Scientist: The target is the sulfur reduction protein DsrE from Streptomycetaceae.

Target sequence: MAGRSHVMVESQAVWGKPTAGEFLREALSLAEAGDRVILYLVEDGVFAACSDAIPELARLVELGSEVWADDLSLTHRALVAARVVPYVRVTGAAALDGAVRRADGRVVLH

Starting minibinder sequence: PLSKEELLKEIAKGIEEAKEKKLSEEEFDELLEKTYEKLKDLPKEEAINRVVEAFKKFEEPNEQADIFFLKLALKVNRENQ

Predicted structure:
Amino acid sequence: MAGRSHVMVESQAVWGKPTAGEFLREALSLAEAGDRVILYLVEDGVFAACSDAIPELARLVELGSEVWADDLSLTHRALVAARVVPYVRVTGAAALDGAVRRADGRVVLH
Amino acid sequence: PLSKEELLKEIAKGIEEAKEKKLSEEEFDELLEKTYEKLKDLPKEEAINRVVEAFKKFEEPNEQADIFFLKLALKVNRENQ
Repeated sequence: MAGRSHVMVESQAVWGKPTAGEFLREALSLAEAGDRVILYLVEDGVFAACSDAIPELARLVELGSEVWADDLSLTHRALVAARVVPYVRVTGAAALDGAVRRADGRVVLH
Repeated sequence: PLSKEELLKEIAKGIEEAKEKKLSEEEFDELLEKTYEKLKDLPKEEAINRVVEAFKKFEEPNEQADIFFLKLALKVNRENQ
């Protein structure tokens, strides 16, 4: 039986905030259970896309899930695409919303 | 107090207006705030579920509706408990 697909949206910077750490661990738990997660980084969450010090993100992608970063949020923070780590996909609201429409699991935001 | 069905209709109305109209930035923000007012007293998880449920009924892509959905969901995420 195939796992469910989830969309998890992170809007806050992940370091220095325990609740952001819990949100990432939740995404990993779903992925480790065989579900598929799209973790969408938006607003201050896009800072995680430019850091190689968040092993949970790389682990998600290793498990076959995905990490996306919002292009407008990156632009608004002057974070150029060259600073985005290789395993993060830069995209936008249309792709996020398509993923939401296809999700048969949870759609949650932090 | 709005029932679930009435709330879904109000959210759908906001999405549809964002989709169908060429709104100024100010008009878009007013529509967003007006729609959010219907959600402000709900627990965060419940409000998010209503927004997602209403949005999923719009199967055709639309840039303004997509932006409206995202901004509404983010506003609920920031403001509700």

Every structure and binding outcome here is a computational prediction, not an assay measurement.

The first candidate combines F55K and K56Y. Binder Phe55 rests on target Asp97 and Arg101, while binder Lys56 touches target Val100 and hydrogen-bonds to the Ala103 backbone. What happens?

Colleague: It is predicted to bind far worse, with no reliable placement on the target. Losing the aromatic packing at 55 could be responsible, but so could adding a ring at 56.

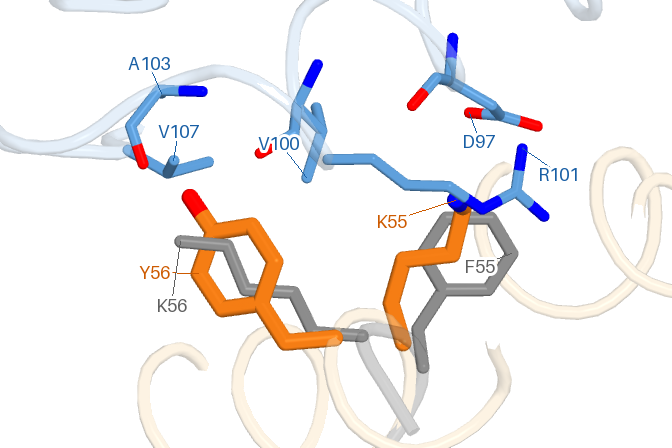
F55K and K56Y overlaid on the parent pose near target Asp97, Val100 and Arg101, with old side chains gray, new ones orange and target residues blue. Each close-up shows one of several predicted models, with close polar atoms joined by dashes; the text goes by what most predictions agree on, which may be fewer bonds.

Scientist: What about F69N? That phenylalanine, in the binder's fourth helix, lies against target Asp97 and Val100.

Colleague: The substitution is predicted to weaken binding greatly, and the docking becomes uncertain. A small, polar asparagine probably cannot cover the target's valine as the ring does.

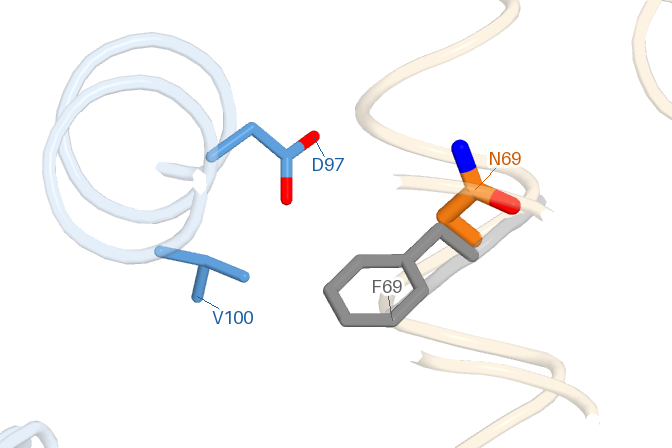
F69N beside target Asp97 and Val100.

Scientist: On the same helix, Leu74 touches target Val42 and Glu43. How does L74I fare?

Colleague: It is predicted to bind far more weakly, without a well-defined complex. Isoleucine is just as greasy but branches nearer the backbone, so shape or helix stability may matter here.

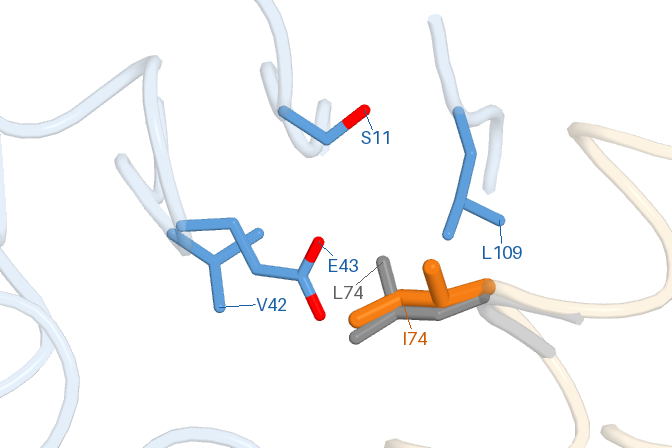
L74I with target Ser11, Val42, Glu43 and Leu109.

Scientist: F55Y adds a hydroxyl to the third-helix ring that meets target Asp97 and Arg101. What does that do?

Colleague: This candidate is predicted to bind worse. The tyrosine touches and hydrogen-bonds to target Asp97, but binder Asp66 loses its salt bridge to target Arg101. The new bond apparently does not repay the disturbance around it.

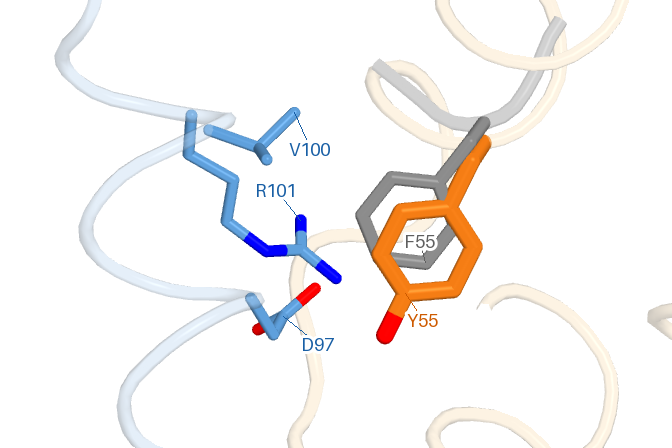
F55Y near target Asp97, Val100 and Arg101.

Scientist: And K56N alone, replacing the lysine that reaches target Val100 and the Ala103 backbone?

Colleague: Binding is predicted to be much weaker, and no dependable arrangement emerges. In this parent sequence, the lysine's reach may help hold the third helix on the target.

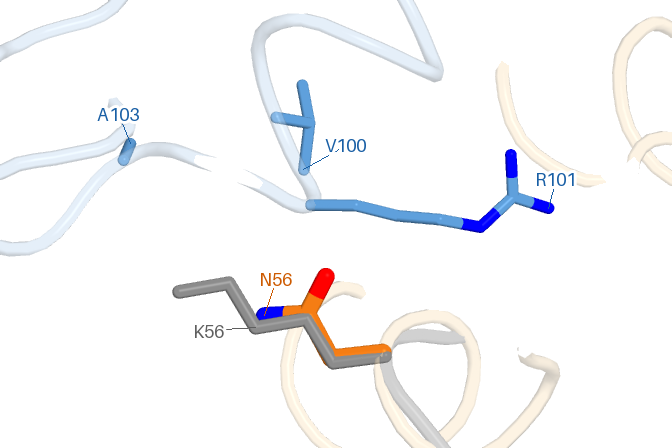
K56N overlaid on the parent pose near target Val100, Arg101 and Ala103.

Scientist: K56F replaces that same lysine, paired with F58Y in the binder's loop, where Phe58 makes a backbone hydrogen bond to target Arg101. What follows?

Colleague: The pair is predicted to bind far worse. Its position is too uncertain to read contacts from, so neither aromatic replacement can be singled out.

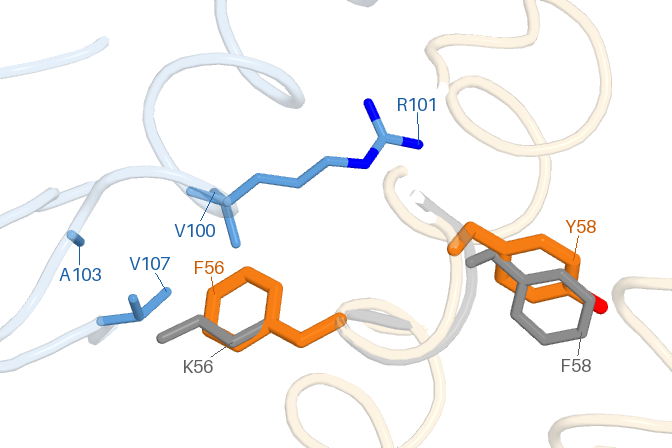
K56F and F58Y overlaid on the parent pose near target Val100, Arg101 and Ala103.

Scientist: Consider V52F with D66K. Binder Val52 touches target Val107. Binder Asp66 forms a salt bridge with target Arg101 but also sits against the like-charged Asp97.

Colleague: Together they are predicted to weaken binding. Binder Phe52 reaches target Val107 and Val108, and binder Lys66 pairs with target Asp97 while touching Ala93 and Ala94. However, binder Phe69 loses target Asp97 and Val100, and binder Leu70 loses target Leu96. The larger side chains may disrupt the fourth helix's fit.

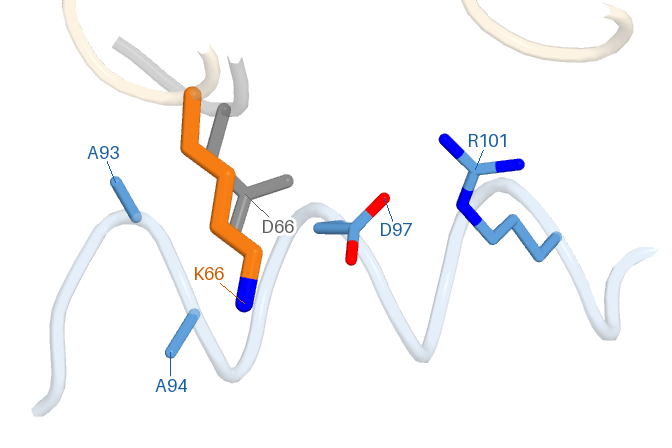
D66K among target Ala93, Ala94, Asp97 and Arg101.

Scientist: What of K56V with R78H? The lysine contacts target Val100 and Ala103, and Arg78, late in the binder's fourth helix, forms a salt bridge with target Glu43.

Colleague: That candidate is predicted to bind much more weakly and has no clear placement. Histidine is shorter and mostly neutral, so it probably gives up the salt bridge, though the valine may also contribute.

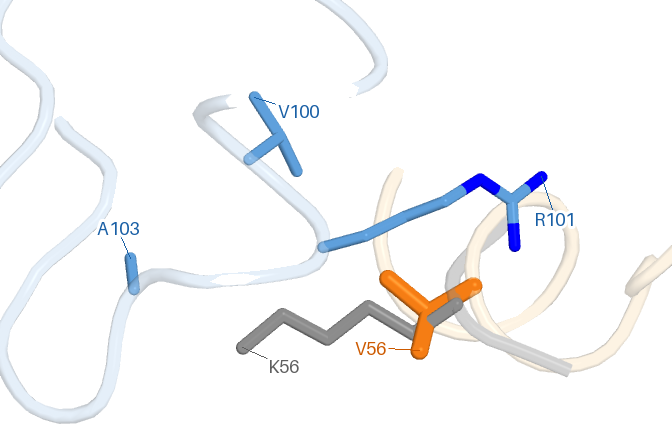
K56V near target Val100, Arg101 and Ala103.

Scientist: L74N and R78M change both the leucine on target Val42 and Glu43 and the arginine paired with that glutamate. What is the result?

Colleague: Far worse binding is predicted, with the complex unresolved. The likely costs are a polar group on a nonpolar patch and a missing positive charge, but their shares are unknown.

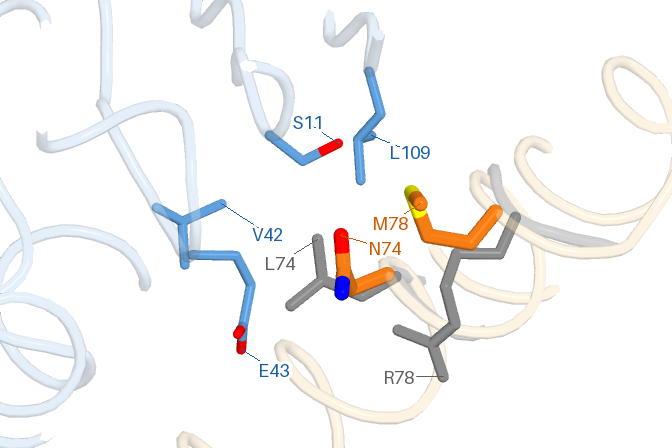
L74N and R78M with target Ser11, Val42, Glu43 and Leu109.

Scientist: How about F58V with D66S? Binder Phe58 bonds to target Arg101 through its backbone, and binder Asp66 contacts both target Arg101 and Asp97.

Colleague: This is predicted to bind far better, and it becomes the parent sequence. Val58 keeps the backbone bond, and Ser66 settles against target Ala93. Target Arg101 gains backbone hydrogen bonds from binder Phe55 and Lys56, plus contact with binder Pro61. Removing charge repulsion without adding bulk is a plausible reason, although neither substitution is tested alone.

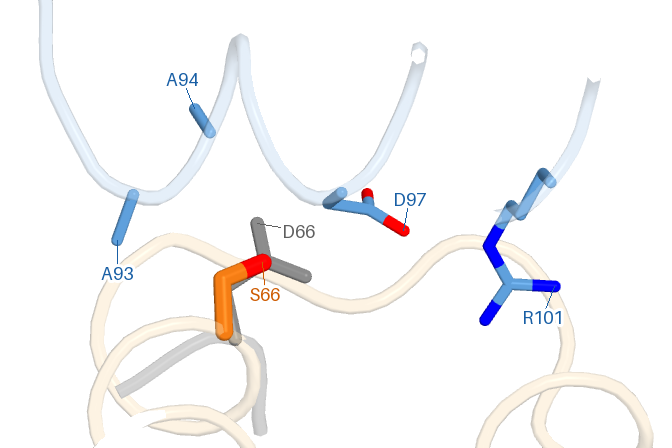
D66S among target Ala93, Ala94, Asp97 and Arg101.

Scientist: In this parent sequence, Lys56 contacts target Val100 and Arg101, and Leu74 touches target Val42, Glu43 and Leu109. What do K56E and L74R do?

Colleague: They are predicted to weaken binding sharply, leaving no trustworthy docking. A long, charged arginine may suit the leucine's largely nonpolar site poorly, but the charge reversal at 56 comes with it.

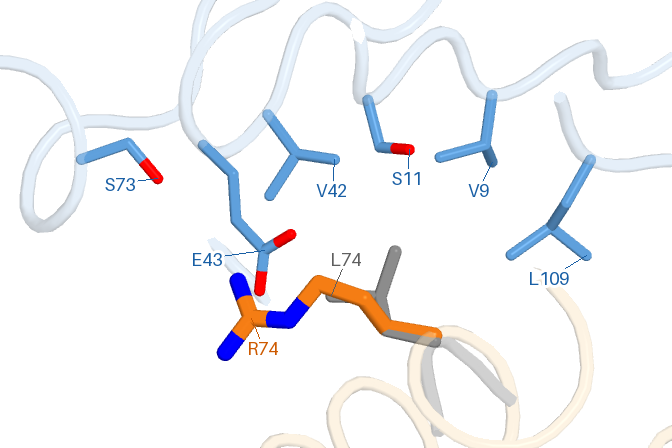
L74R overlaid on the parent pose near target Val42, Glu43 and Leu109.

Scientist: And P61V with L74H, changing the loop proline on target Arg101 along with that same leucine?

Colleague: The candidate is predicted to bind far worse, and it docks differently. Binder Val61 meets target Arg77, while binder His74 meets target Trp15 and Ser51. One or both original residues probably help seat the binder at its usual site.

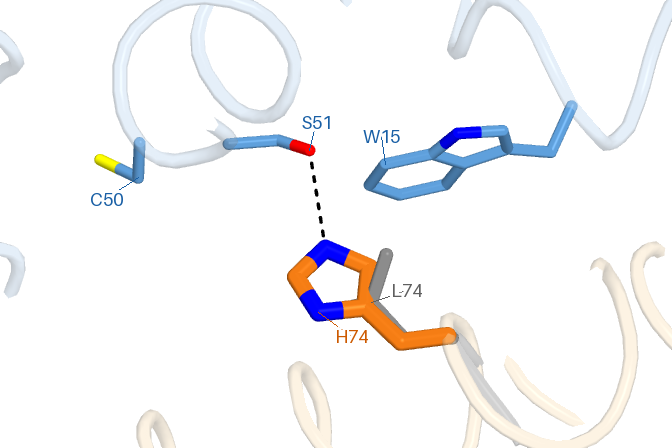
L74H near target Trp15, Cys50 and Ser51, with the parent binder overlaid on the new pose.

Scientist: What does K56N do in the current parent sequence, where the lysine touches target Val100 and its backbone bonds to target Arg101?

Colleague: Here it is predicted to bind much more tightly, and it is carried forward with F58V and D66S. Asn56 keeps the backbone bond and lies against target Arg101. Binder Phe55 shifts from that arginine to target Val100, and binder Pro61 shifts to target Asp97. The same substitution hurts the starting sequence, so its value appears to depend on position 58, position 66 or both.

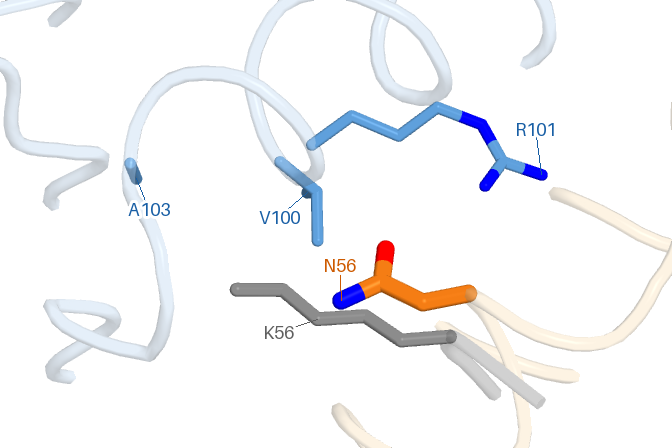
K56N beside target Val100, Arg101 and Ala103.

Scientist: V58W and E60Y both sit in the binder's loop. Val58 has its backbone bond to target Arg101, while Glu60 only grazes target Asp97. How do they fare?

Colleague: They are predicted to bind far more weakly. The binder shifts, Trp58 merely brushes target Arg101, and Tyr60 finds no lasting partner. Binder Asn56 also loses its backbone bond. The loop may not accommodate this much bulk while holding the arginine.

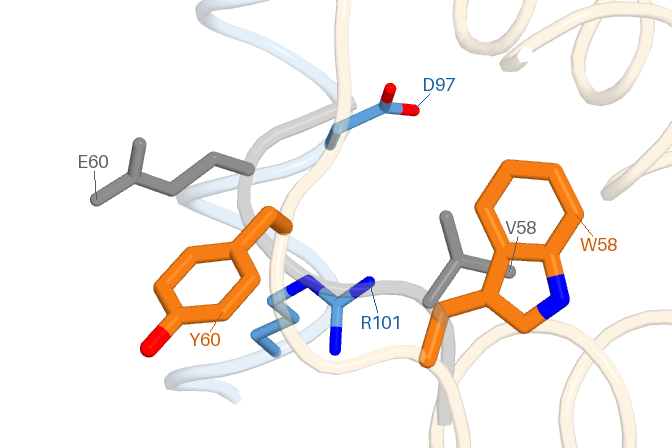
V58W and E60Y near target Asp97 and Arg101.

Scientist: What about E63P? Glu63, early in the binder's fourth helix, touches target Gly92 and Ala93 and hydrogen-bonds to the Ala93 and Ala94 backbone. It also lies near target Asp70 and Asp71.

Colleague: Proline is predicted to weaken binding greatly, with no settled placement. It cannot make the glutamate's hydrogen bonds, which probably matter more than relief from the nearby negative charges.

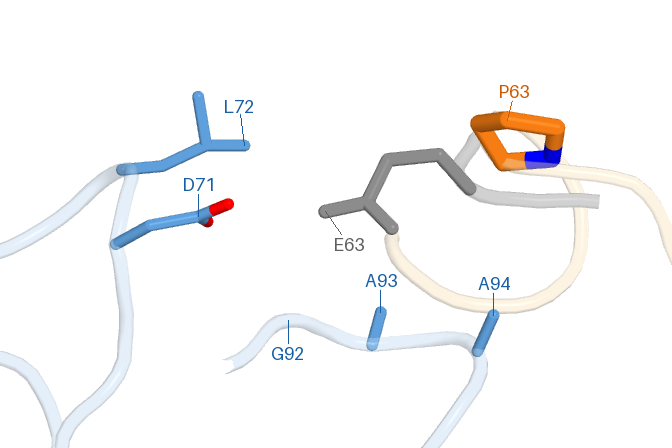
E63P near target Asp71, Gly92, Ala93 and Ala94.

Scientist: Take N56E with E59Y. Binder Asn56 rests on and bonds to target Arg101, which Glu59 in the binder's loop scarcely reaches.

Colleague: It is predicted to bind about as well, so the parent sequence stays. Glu56 keeps the backbone bond and touches target Val100, Tyr59 makes no consistent contact, and binder Val52 gains target Gly105. A backbone bond can survive a side-chain swap, which may explain the tolerance. It also suggests that L74R is the main problem in the earlier pairing with K56E.

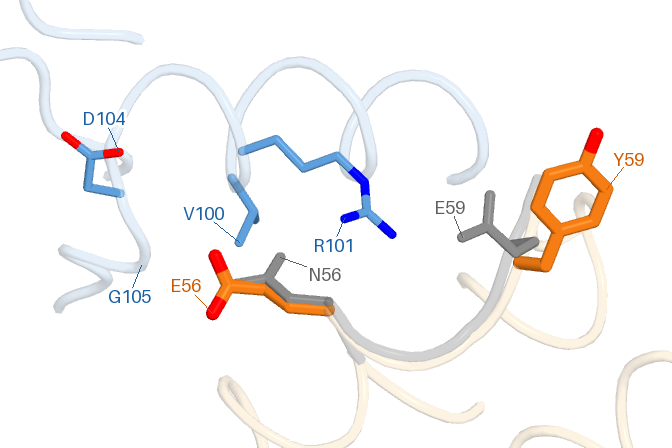
N56E and E59Y with target Val100, Arg101, Asp104 and Gly105.

Scientist: And K71R with R78F? Binder Lys71 just brushes target Glu43, whereas binder Arg78 forms a salt bridge with it and hydrogen-bonds to target Ser11.

Colleague: Much worse binding is predicted, without a credible bound structure. Phenylalanine can make neither polar interaction, a likely cost, although position 78 never changes alone.

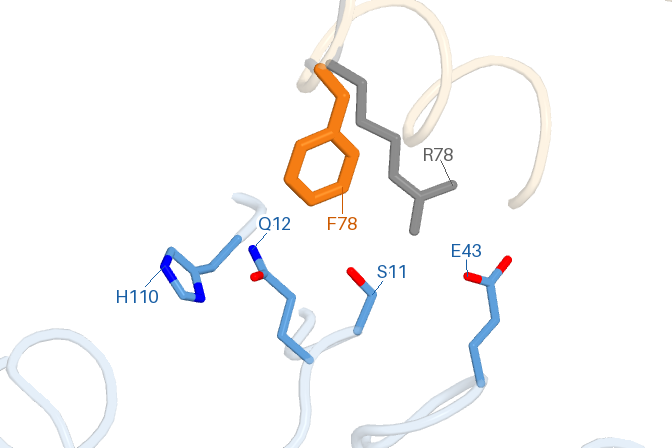
R78F overlaid on the parent pose near target Ser11, Gln12, Glu43 and His110.

Scientist: What about I67L with N77S? Binder Ile67 lightly touches target Leu72 and Ala93. Binder Asn77 rests on target Leu109 and hydrogen-bonds to its backbone.

Colleague: This pair is predicted to bind far worse. Both replacements keep those contacts, so the local picture does not explain it. Elsewhere, binder Leu70 loses target Tyr40 and binder Leu74 loses target Ser11, perhaps reflecting a looser fit along the helix.

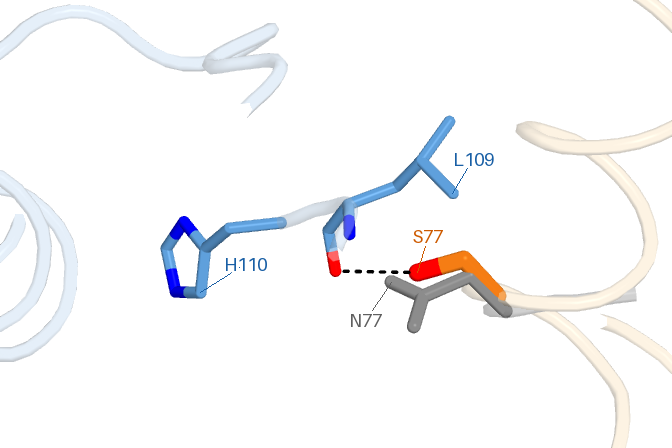
N77S beside target Leu109 and His110.

Scientist: Which sequence comes out best overall?

Colleague: The one carrying K56N, F58V and D66S. It is predicted to bind far better than the start, with a confidently modelled interface.

Final sequence: PLSKEELLKEIAKGIEEAKEKKLSEEEFDELLEKTYEKLKDLPKEEAINRVVEAFNKVEEPNEQASIFFLKLALKVNRENQ

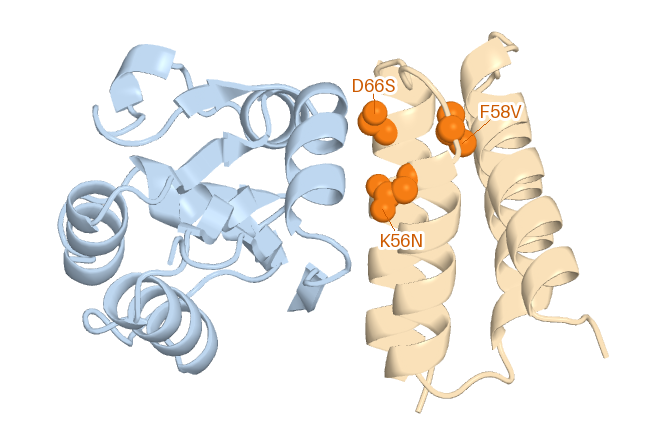
The whole final complex, with the target pale blue, the binder pale orange and side chains that differ from the start as orange spheres.

Scientist: So what does this target want from a binder?

Colleague: The predictions favor a nonpolar face spread over two helices. Binder Phe55 and Phe69 cover target Val100, and binder Val52 meets target Val107. Binder Leu70 sits among target Val9, Tyr40, Val42 and Leu96, while binder Ile48, Ala73 and Leu74 gather around target Leu109.

Around that face, they favor polar anchors: binder Glu63 on the backbone of target Ala93 and Ala94, binder Asn77 on the backbone of target Leu109, and binder Arg78 on target Ser11 and Glu43. The binder's backbone at 56 and 58 holds target Arg101. Valine at 58 together with a small, neutral serine at 66 is preferred, and asparagine at 56 is predicted to strengthen binding only with that pair present.

They argue against polar replacements for either phenylalanine, proline at 63, and even a conservative swap of Leu74. With less certainty, because those substitutions come in pairs, they also discourage bulkier rings at 58 and giving up Asn77 or Arg78.